# Antibody variants against a bacterial DUF1653 domain-containing protein

Target sequence: MQAPAAGRYRHFKGGYYQVLTLALHTETGEQLVVYQSEQDGAVYARPVVMFMEWIEHQGRVVSRFSPVAE

Starting antibody Fv: VH: EVQLVESGGGLVQPGRSLRLSCTASGFIFSAYYMSWVRQAPGKGLEWVAEIPSKPDEYHTEYAESVKGRFTISRDDSKSIVYLQMNSLRTEDTALYYCTRVRQTVILSKDWQFRSLDVWGKGTTVTVSS VL: DIQMTQSPSSVSASVGDRVTITCRASQSIDGKLNWYQQKPGKAPKLLIYAADRLQSGVPSRFSGSGSGTDFTLTISSLQPEDFASYFCQQHGLGRATFGGGTKVEME

Predicted complex (target, then binder):
Amino acid sequence: MQAPAAGRYRHFKGGYYQVLTLALHTETGEQLVVYQSEQDGAVYARPVVMFMEWIEHQGRVVSRFSPVAE
Amino acid sequence: EVQLVESGGGLVQPGRSLRLSCTASGFIFSAYYMSWVRQAPGKGLEWVAEIPSKPDEYHTEYAESVKGRFTISRDDSKSIVYLQMNSLRTEDTALYYCTRVRQTVILSKDWQFRSLDVWGKGTTVTVSS
Amino acid sequence: DIQMTQSPSSVSASVGDRVTITCRASQSIDGKLNWYQQKPGKAPKLLIYAADRLQSGVPSRFSGSGSGTDFTLTISSLQPEDFASYFCQQHGLGRATFGGGTKVEME
């Protein structure tokens, strides 16, 4: 699984986020994406697999997060 | 200890509405997806709806049998998940369980999946003339 | 939606028996299958996740196997507390679906 590059991403529901860095979960070995909501500044971490996931939404398969060109 | 407590069930006529609530405690509610599962008397389990957490902007999913009639929502400040049930039908008669959704990543397979790892005791909805 | 066909619908067994329950998906779900146990009058509880991984606190006599479309739950030596209903569930494409259930009863 390729990790996402740092930069701006759009969640499929329309929100914008900044991928800040990657982290290694030292107990599980998972690679985590550390990212921040542009709406309220909340910082989240989730496994790369979940960040990069294609998901089913309203009967269609979409990217959970899509990179935003500058 | 992790607990889910459902309420709001009752007897209603077809075509009417009910709103179920599920109060959560013992875990960080805002971090978890939540779901509703129902079980008609003497029957098996039927998944009804799921609501993600805030990082997934609360995007919801519904079983085809309830889509357009039921709405799942949540209030993270109160640790409550709701199920608004409109245009009720007799086939909606069931025990409604609130469930917590656990997401798991399997690194060796590079994929993830979901399981319902905590269940409430349920609240009964009876739709009858 | 993905249909889950579970068999048998019921099985009569004695303490100590090996019990096997099967579940078939209408299309491949990889290993994204859960098994739940439900005792009479109680809420279900998670037994096995990811087809073959035991939930914490589940006795080792329970095991799961399979991938793709065909899955099996096995109880290697049935105990008195294992008389219950068992449900498989897939969660592969956003909407979850359950199998019809298998009731394990005392012979």

HC and LC denote the binder's heavy and light chains, each numbered sequentially. Nothing was measured experimentally: all structures and binding effects were computed predictions.

The site had two main parts. CDR-H2 faced a polar and aromatic region including target His11, Phe12, Lys13, Tyr17, Arg46 and Arg64. CDR-H3 lay over target Pro47 and the helical Val49 and Met50, beside target Glu53. Each trial was built on and compared with the reference, the best design up to that point.

## 1. HC Glu57Arg

HC Glu57Arg, in CDR-H2, underperformed the starting design in silico. Glutamate had rested against target His11 and Lys13 and hydrogen-bonded to target Tyr17 and the Gly15 backbone. The variant could not be placed reliably, so its contacts were unknown. Arginine probably could not replace a hydrogen-bond acceptor next to a lysine.

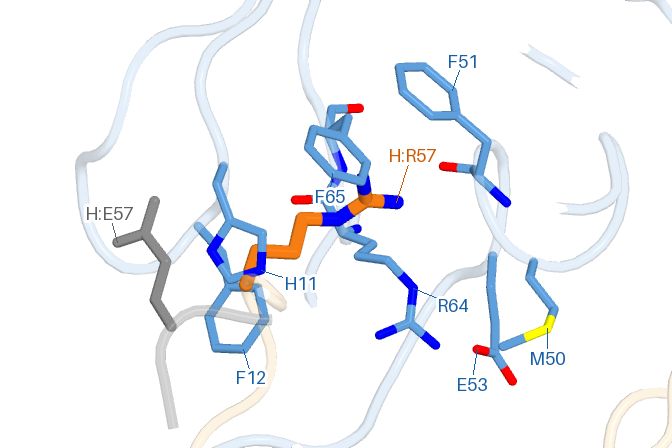
HC Glu57Arg is overlaid on the reference pose, with the old side chain gray, the new one orange and target residues, including His11, Phe12 and Arg64, blue. Dashes in these pictures mark polar contacts in a single prediction; the text counts only contacts that most of the models share.

## 2. HC Gln103Glu

HC Gln103Glu, in CDR-H3, was predicted to impair binding. Glutamine had lain against target Met50, whereas the variant yielded no trustworthy binding geometry. The side chains are similar in shape, so the cost may have come from putting a charge beside a nonpolar surface.

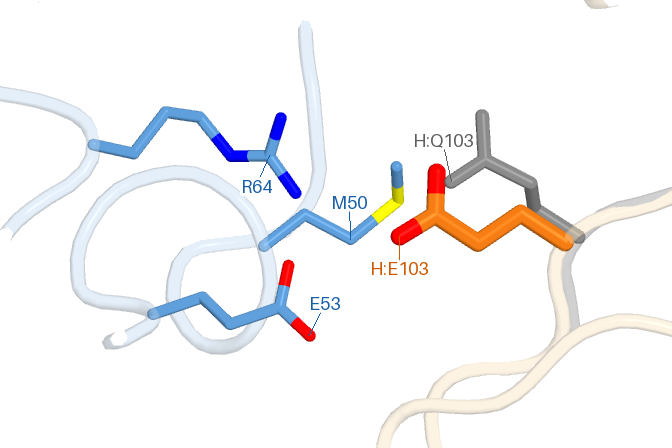
HC Gln103Glu is overlaid on the reference pose near target Met50, Glu53 and Arg64.

## 3. HC Gln112Val

Predicted affinity was far higher with HC Gln112Val, which became the reference. This CDR-H3 position still touched target Val49, Met50 and Glu53, although its hydrogen bond to Glu53 disappeared. Elsewhere, LC Leu93 gained contact with target Glu56. A compact, branched side chain apparently fitted this patch well enough to outweigh the lost bond.

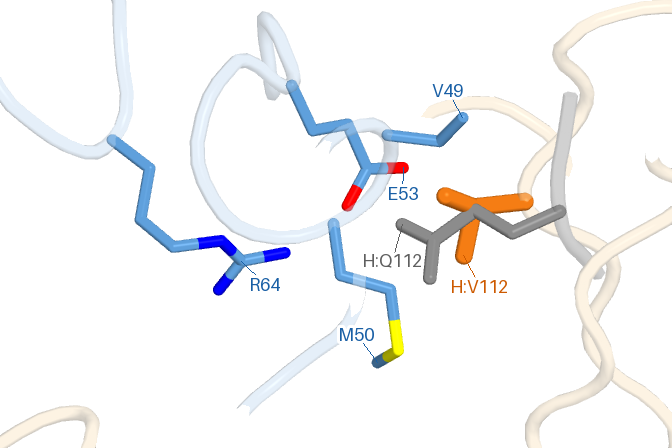
HC Gln112Val is shown with target Val49, Met50 and Glu53.

## 4. HC His59Ile

HC His59Ile, in CDR-H2, was predicted to be deleterious. Isoleucine kept histidine's contacts with target Phe12 and Lys13 and added target His57, while HC Gln103 lost touch with target Met50. That loss, or a preference for a flat ring here, may have outweighed the added contact.

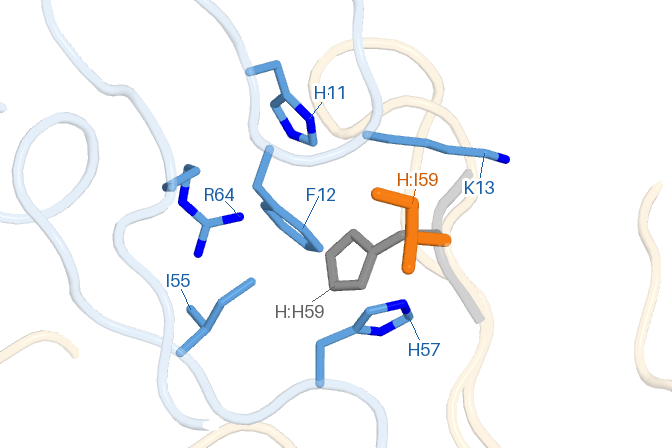
HC His59Ile is shown beside target Phe12, Lys13 and His57.

## 5. HC Val105Tyr

By the model, HC Val105Tyr made the antibody far less likely to bind. This CDR-H3 valine had nestled against target Pro47, Val49 and Met50. Tyrosine kept only Val49 of these and reached target Glu30 instead. HC Asp110 also parted from target Val49, and HC Val112 from target Glu53, suggesting that the large ring did not fit and disturbed the loop.

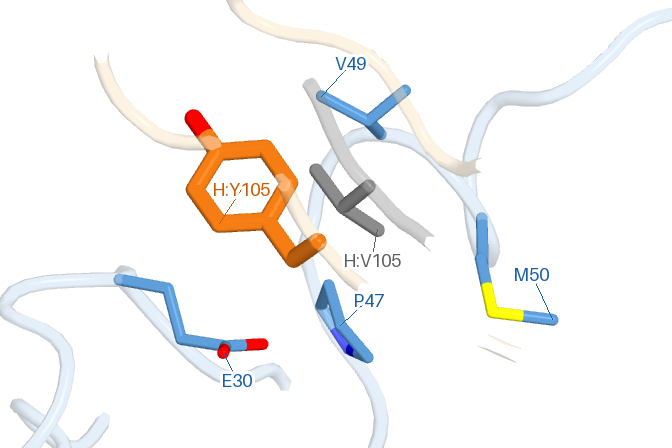
HC Val105Tyr appears with target Glu30, Pro47, Val49 and Met50.

## 6. HC Asp56Glu + HC Asp110Glu

HC Asp56Glu + HC Asp110Glu underperformed by a wide margin in silico. In CDR-H2, position 56 kept its hydrogen bond to target His11 and its salt bridges with target Arg46 and Arg64. In CDR-H3, position 110 stayed bonded to the target Met1 backbone but left target Val49.

HC Tyr33 also lost its hydrogen bond to target Arg64, and LC Leu93 its contact with target Glu56. The longer acids may have displaced neighbouring interactions despite conserving charge, but neither was tested alone.

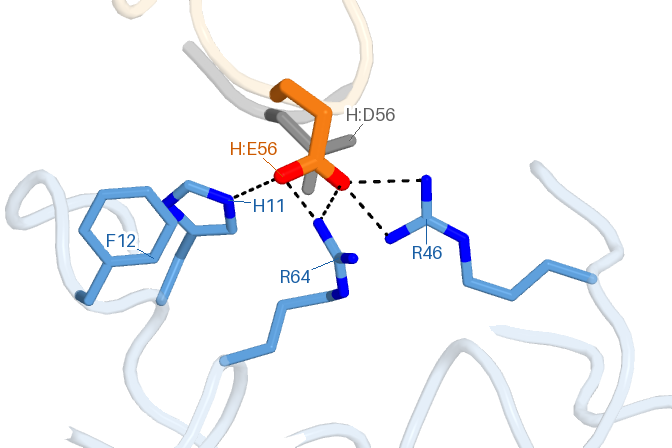
HC Asp56Glu is shown with target His11, Arg46 and Arg64.

## 7. HC Asp110Leu

HC Asp110Leu was predicted to be neutral and was not kept. Leucine still touched target Met1, but gave up the backbone hydrogen bond and the contact with target Val49. Those interactions therefore seemed dispensable, making HC Asp56Glu the likelier cause of the previous result.

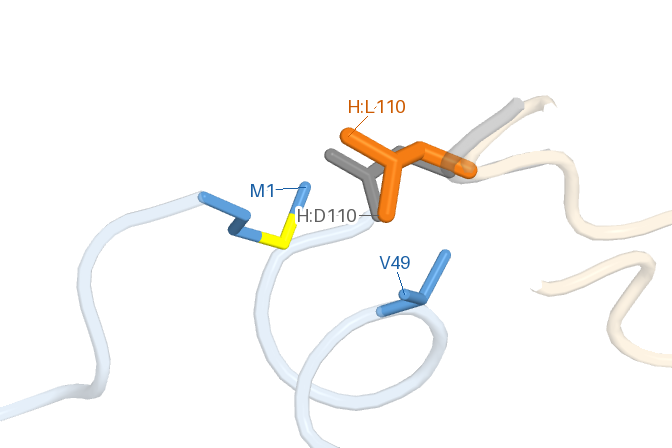
HC Asp110Leu is drawn near target Met1 and Val49.

## 8. HC Pro55Gly + HC Leu107Ile

Predicted affinity was lower with HC Pro55Gly + HC Leu107Ile. The CDR-H2 proline had leaned on target Tyr44, whereas glycine only grazed that residue and its surroundings. In CDR-H3, isoleucine met target Glu30 as leucine had. Removing the proline ring plausibly cost both packing and loop rigidity, although the pairing left this unproven.

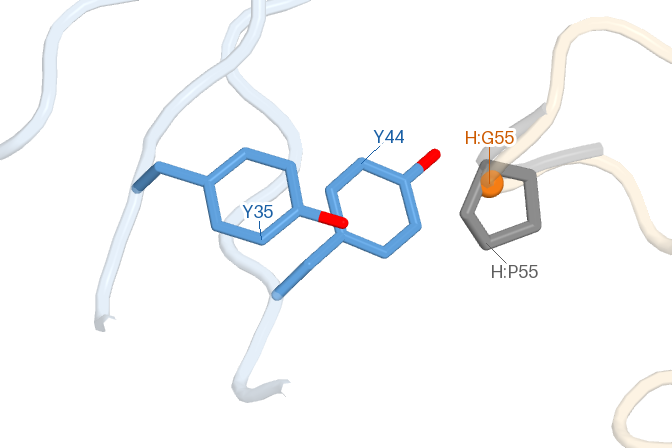
HC Pro55Gly appears beside target Tyr35 and Tyr44.

## 9. HC His59Phe + HC Trp111Gly

HC His59Phe + HC Trp111Gly outperformed the reference in silico, and both substitutions were carried forward. Phenylalanine retained target Phe12 and Lys13 and extended to target Ile55 and His57. Position 111, in CDR-H3, only brushed target Val49 before and after, while neighbouring HC Asp110 lost its hydrogen bond to target Met1 and its packing with Val49. Broader aromatic contact, removal of the bulky tryptophan, or both could have helped.

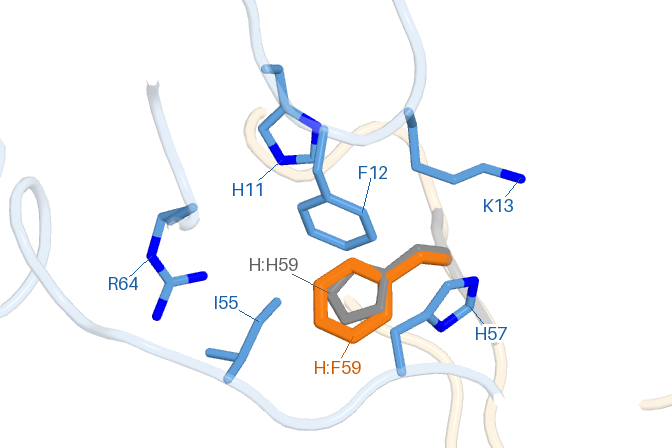
HC His59Phe is shown with target Phe12, Lys13, Ile55 and His57.

## 10. HC Leu107Ala

HC Leu107Ala left predicted affinity essentially unchanged, and leucine stayed. In this reference, leucine no longer held a persistent target contact, and alanine made none either. Shortening the side chain thus appeared to remove little of value.

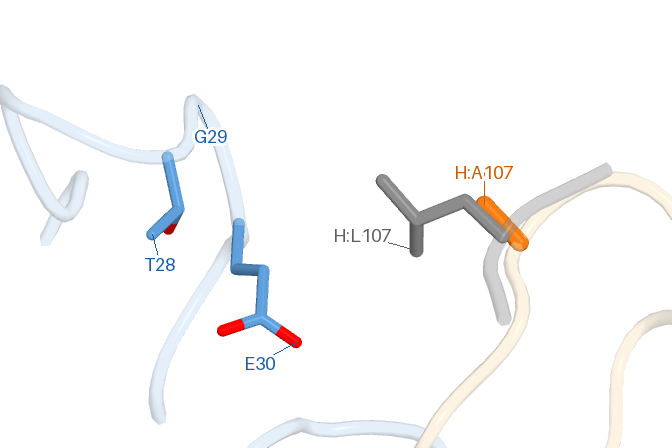
HC Leu107Ala is drawn with target Thr28, Gly29 and Glu30.

## 11. HC Asp110Ile

HC Asp110Ile roughly matched the reference in silico and was not adopted. Aspartate by now only skimmed target Met1 and Val49, as did isoleucine. Like the earlier leucine variant, this suggested a peripheral position where charge mattered little.

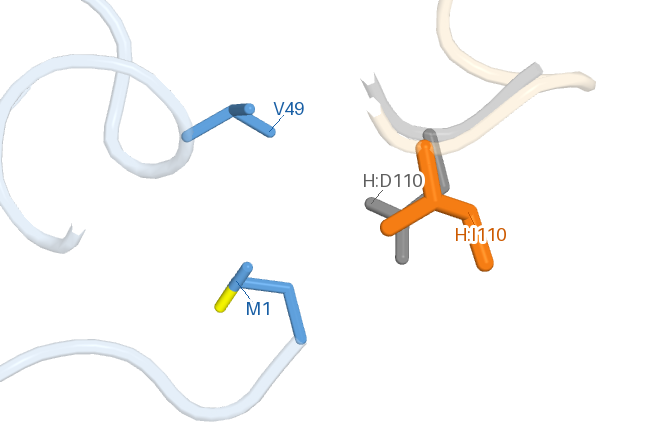
HC Asp110Ile appears near target Met1 and Val49.

## 12. LC Leu93Tyr + LC Gly94Phe

The CDR-L3 pair LC Leu93Tyr + LC Gly94Phe was predicted to be neutral, so the reference stood. Leucine had contacted target Ile55 and Glu56, with a backbone-to-backbone hydrogen bond to the latter. Tyrosine kept only the Glu56 packing. Phenylalanine settled against that same target residue, which glycine had scarcely reached, and framework HC Glu61 gained a hydrogen bond to the target Gln58 backbone. Gains and losses may have cancelled.

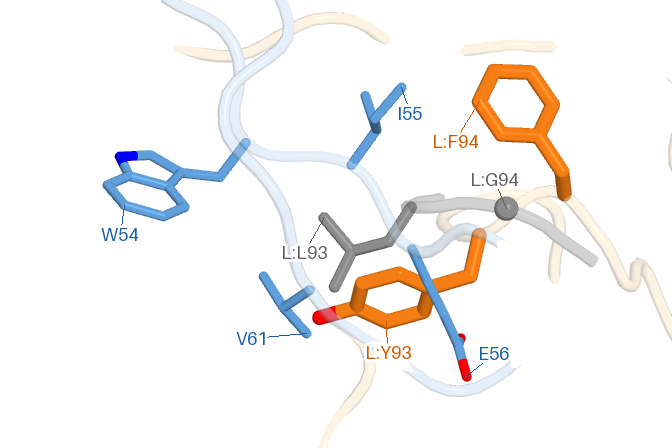
LC Leu93Tyr + LC Gly94Phe are shown with target Trp54, Ile55, Glu56 and Val61.

## 13. HC Pro52Gln

HC Pro52Gln, in CDR-H2, was predicted to improve binding and entered the reference. Proline had made no lasting target contact, and glutamine came only marginally within reach of target Phe12 and Arg64. HC Asp56 lost packing against target Arg64, HC Phe59 left target Ile55, and HC Glu61 lost a hydrogen bond to target His57. These contacts did not explain the gain, though replacing proline may have relaxed the loop.

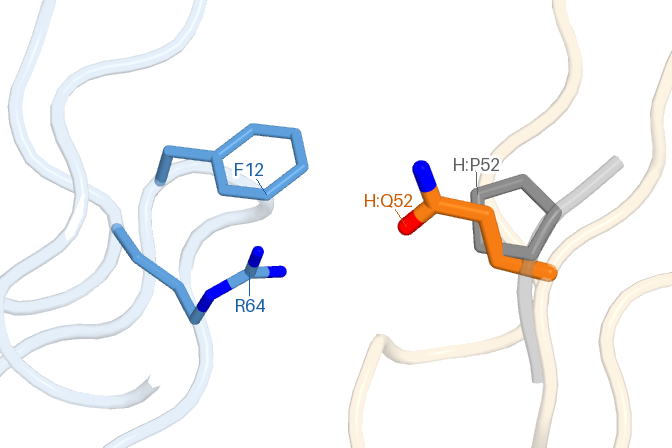
HC Pro52Gln is drawn beside target Phe12 and Arg64.

## 14. HC Glu57His + HC Arg114Tyr

HC Glu57His + HC Arg114Tyr was predicted to be strongly deleterious. Histidine preserved the contacts with target His11, Lys13 and Tyr17, but the backbone hydrogen bond moved from target Gly15 to Gly14. In CDR-H3, tyrosine replaced a salt bridge to target Glu53 with hydrogen bonds to target Glu53 and Arg64, removing a like-charge approach to the latter. HC Val105 also regained target Met50.

The loss of either charged side chain may have outweighed these gains. Trial 1 was consistent with a need for HC Glu57, but the two effects were not separated here.

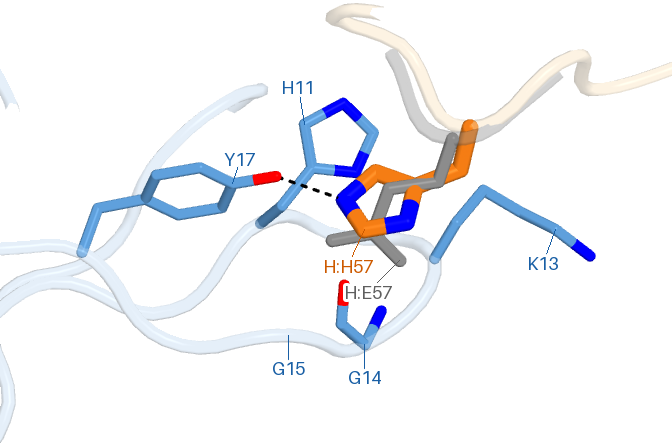
HC Glu57His is shown with target His11, Lys13, Gly14, Gly15 and Tyr17.

## 15. HC Phe59His + HC Gly111Gln

With HC Phe59His + HC Gly111Gln, the antibody was more likely to bind, by the model, and became the reference. The restored histidine held target Phe12 and Lys13 but released target His57. Glutamine, like glycine, hardly met target Val49, while HC Val105 recovered contact with target Met50. Phenylalanine's extra reach was evidently unnecessary. Position 111 might have acted through loop shape, but it was never varied alone.

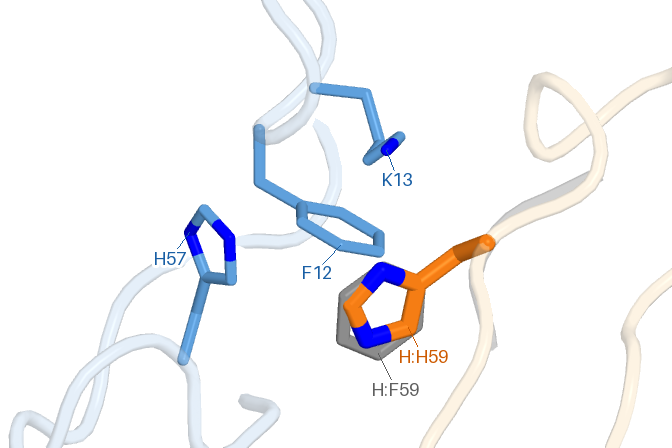
HC Phe59His appears with target Phe12, Lys13 and His57.

## 16. HC Val112Thr

Predicted affinity was about the same with HC Val112Thr, so valine remained. Threonine kept contact with target Met50 but not Val49 or Glu53. Because it resembles valine in shape yet carries a hydroxyl, compactness may have mattered more here than strict hydrophobicity.

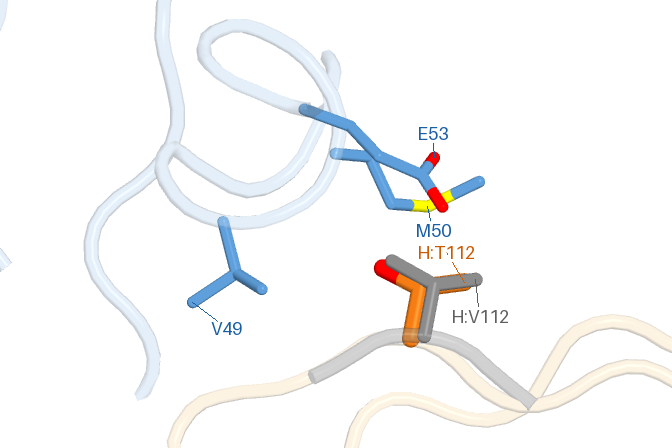
HC Val112Thr is drawn with target Val49, Met50 and Glu53.

## The final design

The best design came from trial 15: VH: EVQLVESGGGLVQPGRSLRLSCTASGFIFSAYYMSWVRQAPGKGLEWVAEIQSKPDEYHTEYAESVKGRFTISRDDSKSIVYLQMNSLRTEDTALYYCTRVRQTVILSKDQVFRSLDVWGKGTTVTVSS VL: DIQMTQSPSSVSASVGDRVTITCRASQSIDGKLNWYQQKPGKAPKLLIYAADRLQSGVPSRFSGSGSGTDFTLTISSLQPEDFASYFCQQHGLGRATFGGGTKVEME

It carried HC Pro52Gln + HC Trp111Gln + HC Gln112Val and far outperformed the start in silico, with a confidently modelled interface.

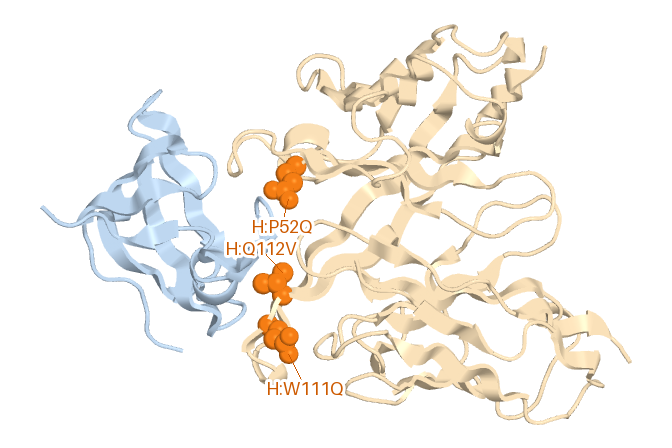
The final complex shows the target in pale blue, the binder in pale orange and the side chains that differ from the start as orange spheres.

## What the predictions favored

Against the target's basic region, the predictions favored acidic CDR-H2 residues: the short HC Asp56 for target His11, Arg46 and Arg64, and HC Glu57 for target Lys13, Gly15 and Tyr17. Alongside them, the better designs had HC Pro55 against target Tyr44, a flat ring at HC 59 against target Phe12, and glutamine rather than proline at HC 52. HC Tyr33 bonded to target Arg64 and HC Lys54 to target Asp40, but neither was varied.

Around target Val49 and Met50, the predictions favored small branched side chains, with valine at HC 105 and valine or threonine at HC 112. Neutral HC Gln103 bordered this patch, as did HC Arg114, paired with target Glu53. HC 107, HC 110 and the LC 93–94 pair tolerated change.

The single substitutions to avoid, by the model, were arginine at HC 57, isoleucine at HC 59, glutamate at HC 103 and bulky tyrosine at HC 105. Paired trials argued, less directly, against lengthening HC Asp56, removing the HC Pro55 ring, or neutralizing HC Glu57 and HC Arg114 together.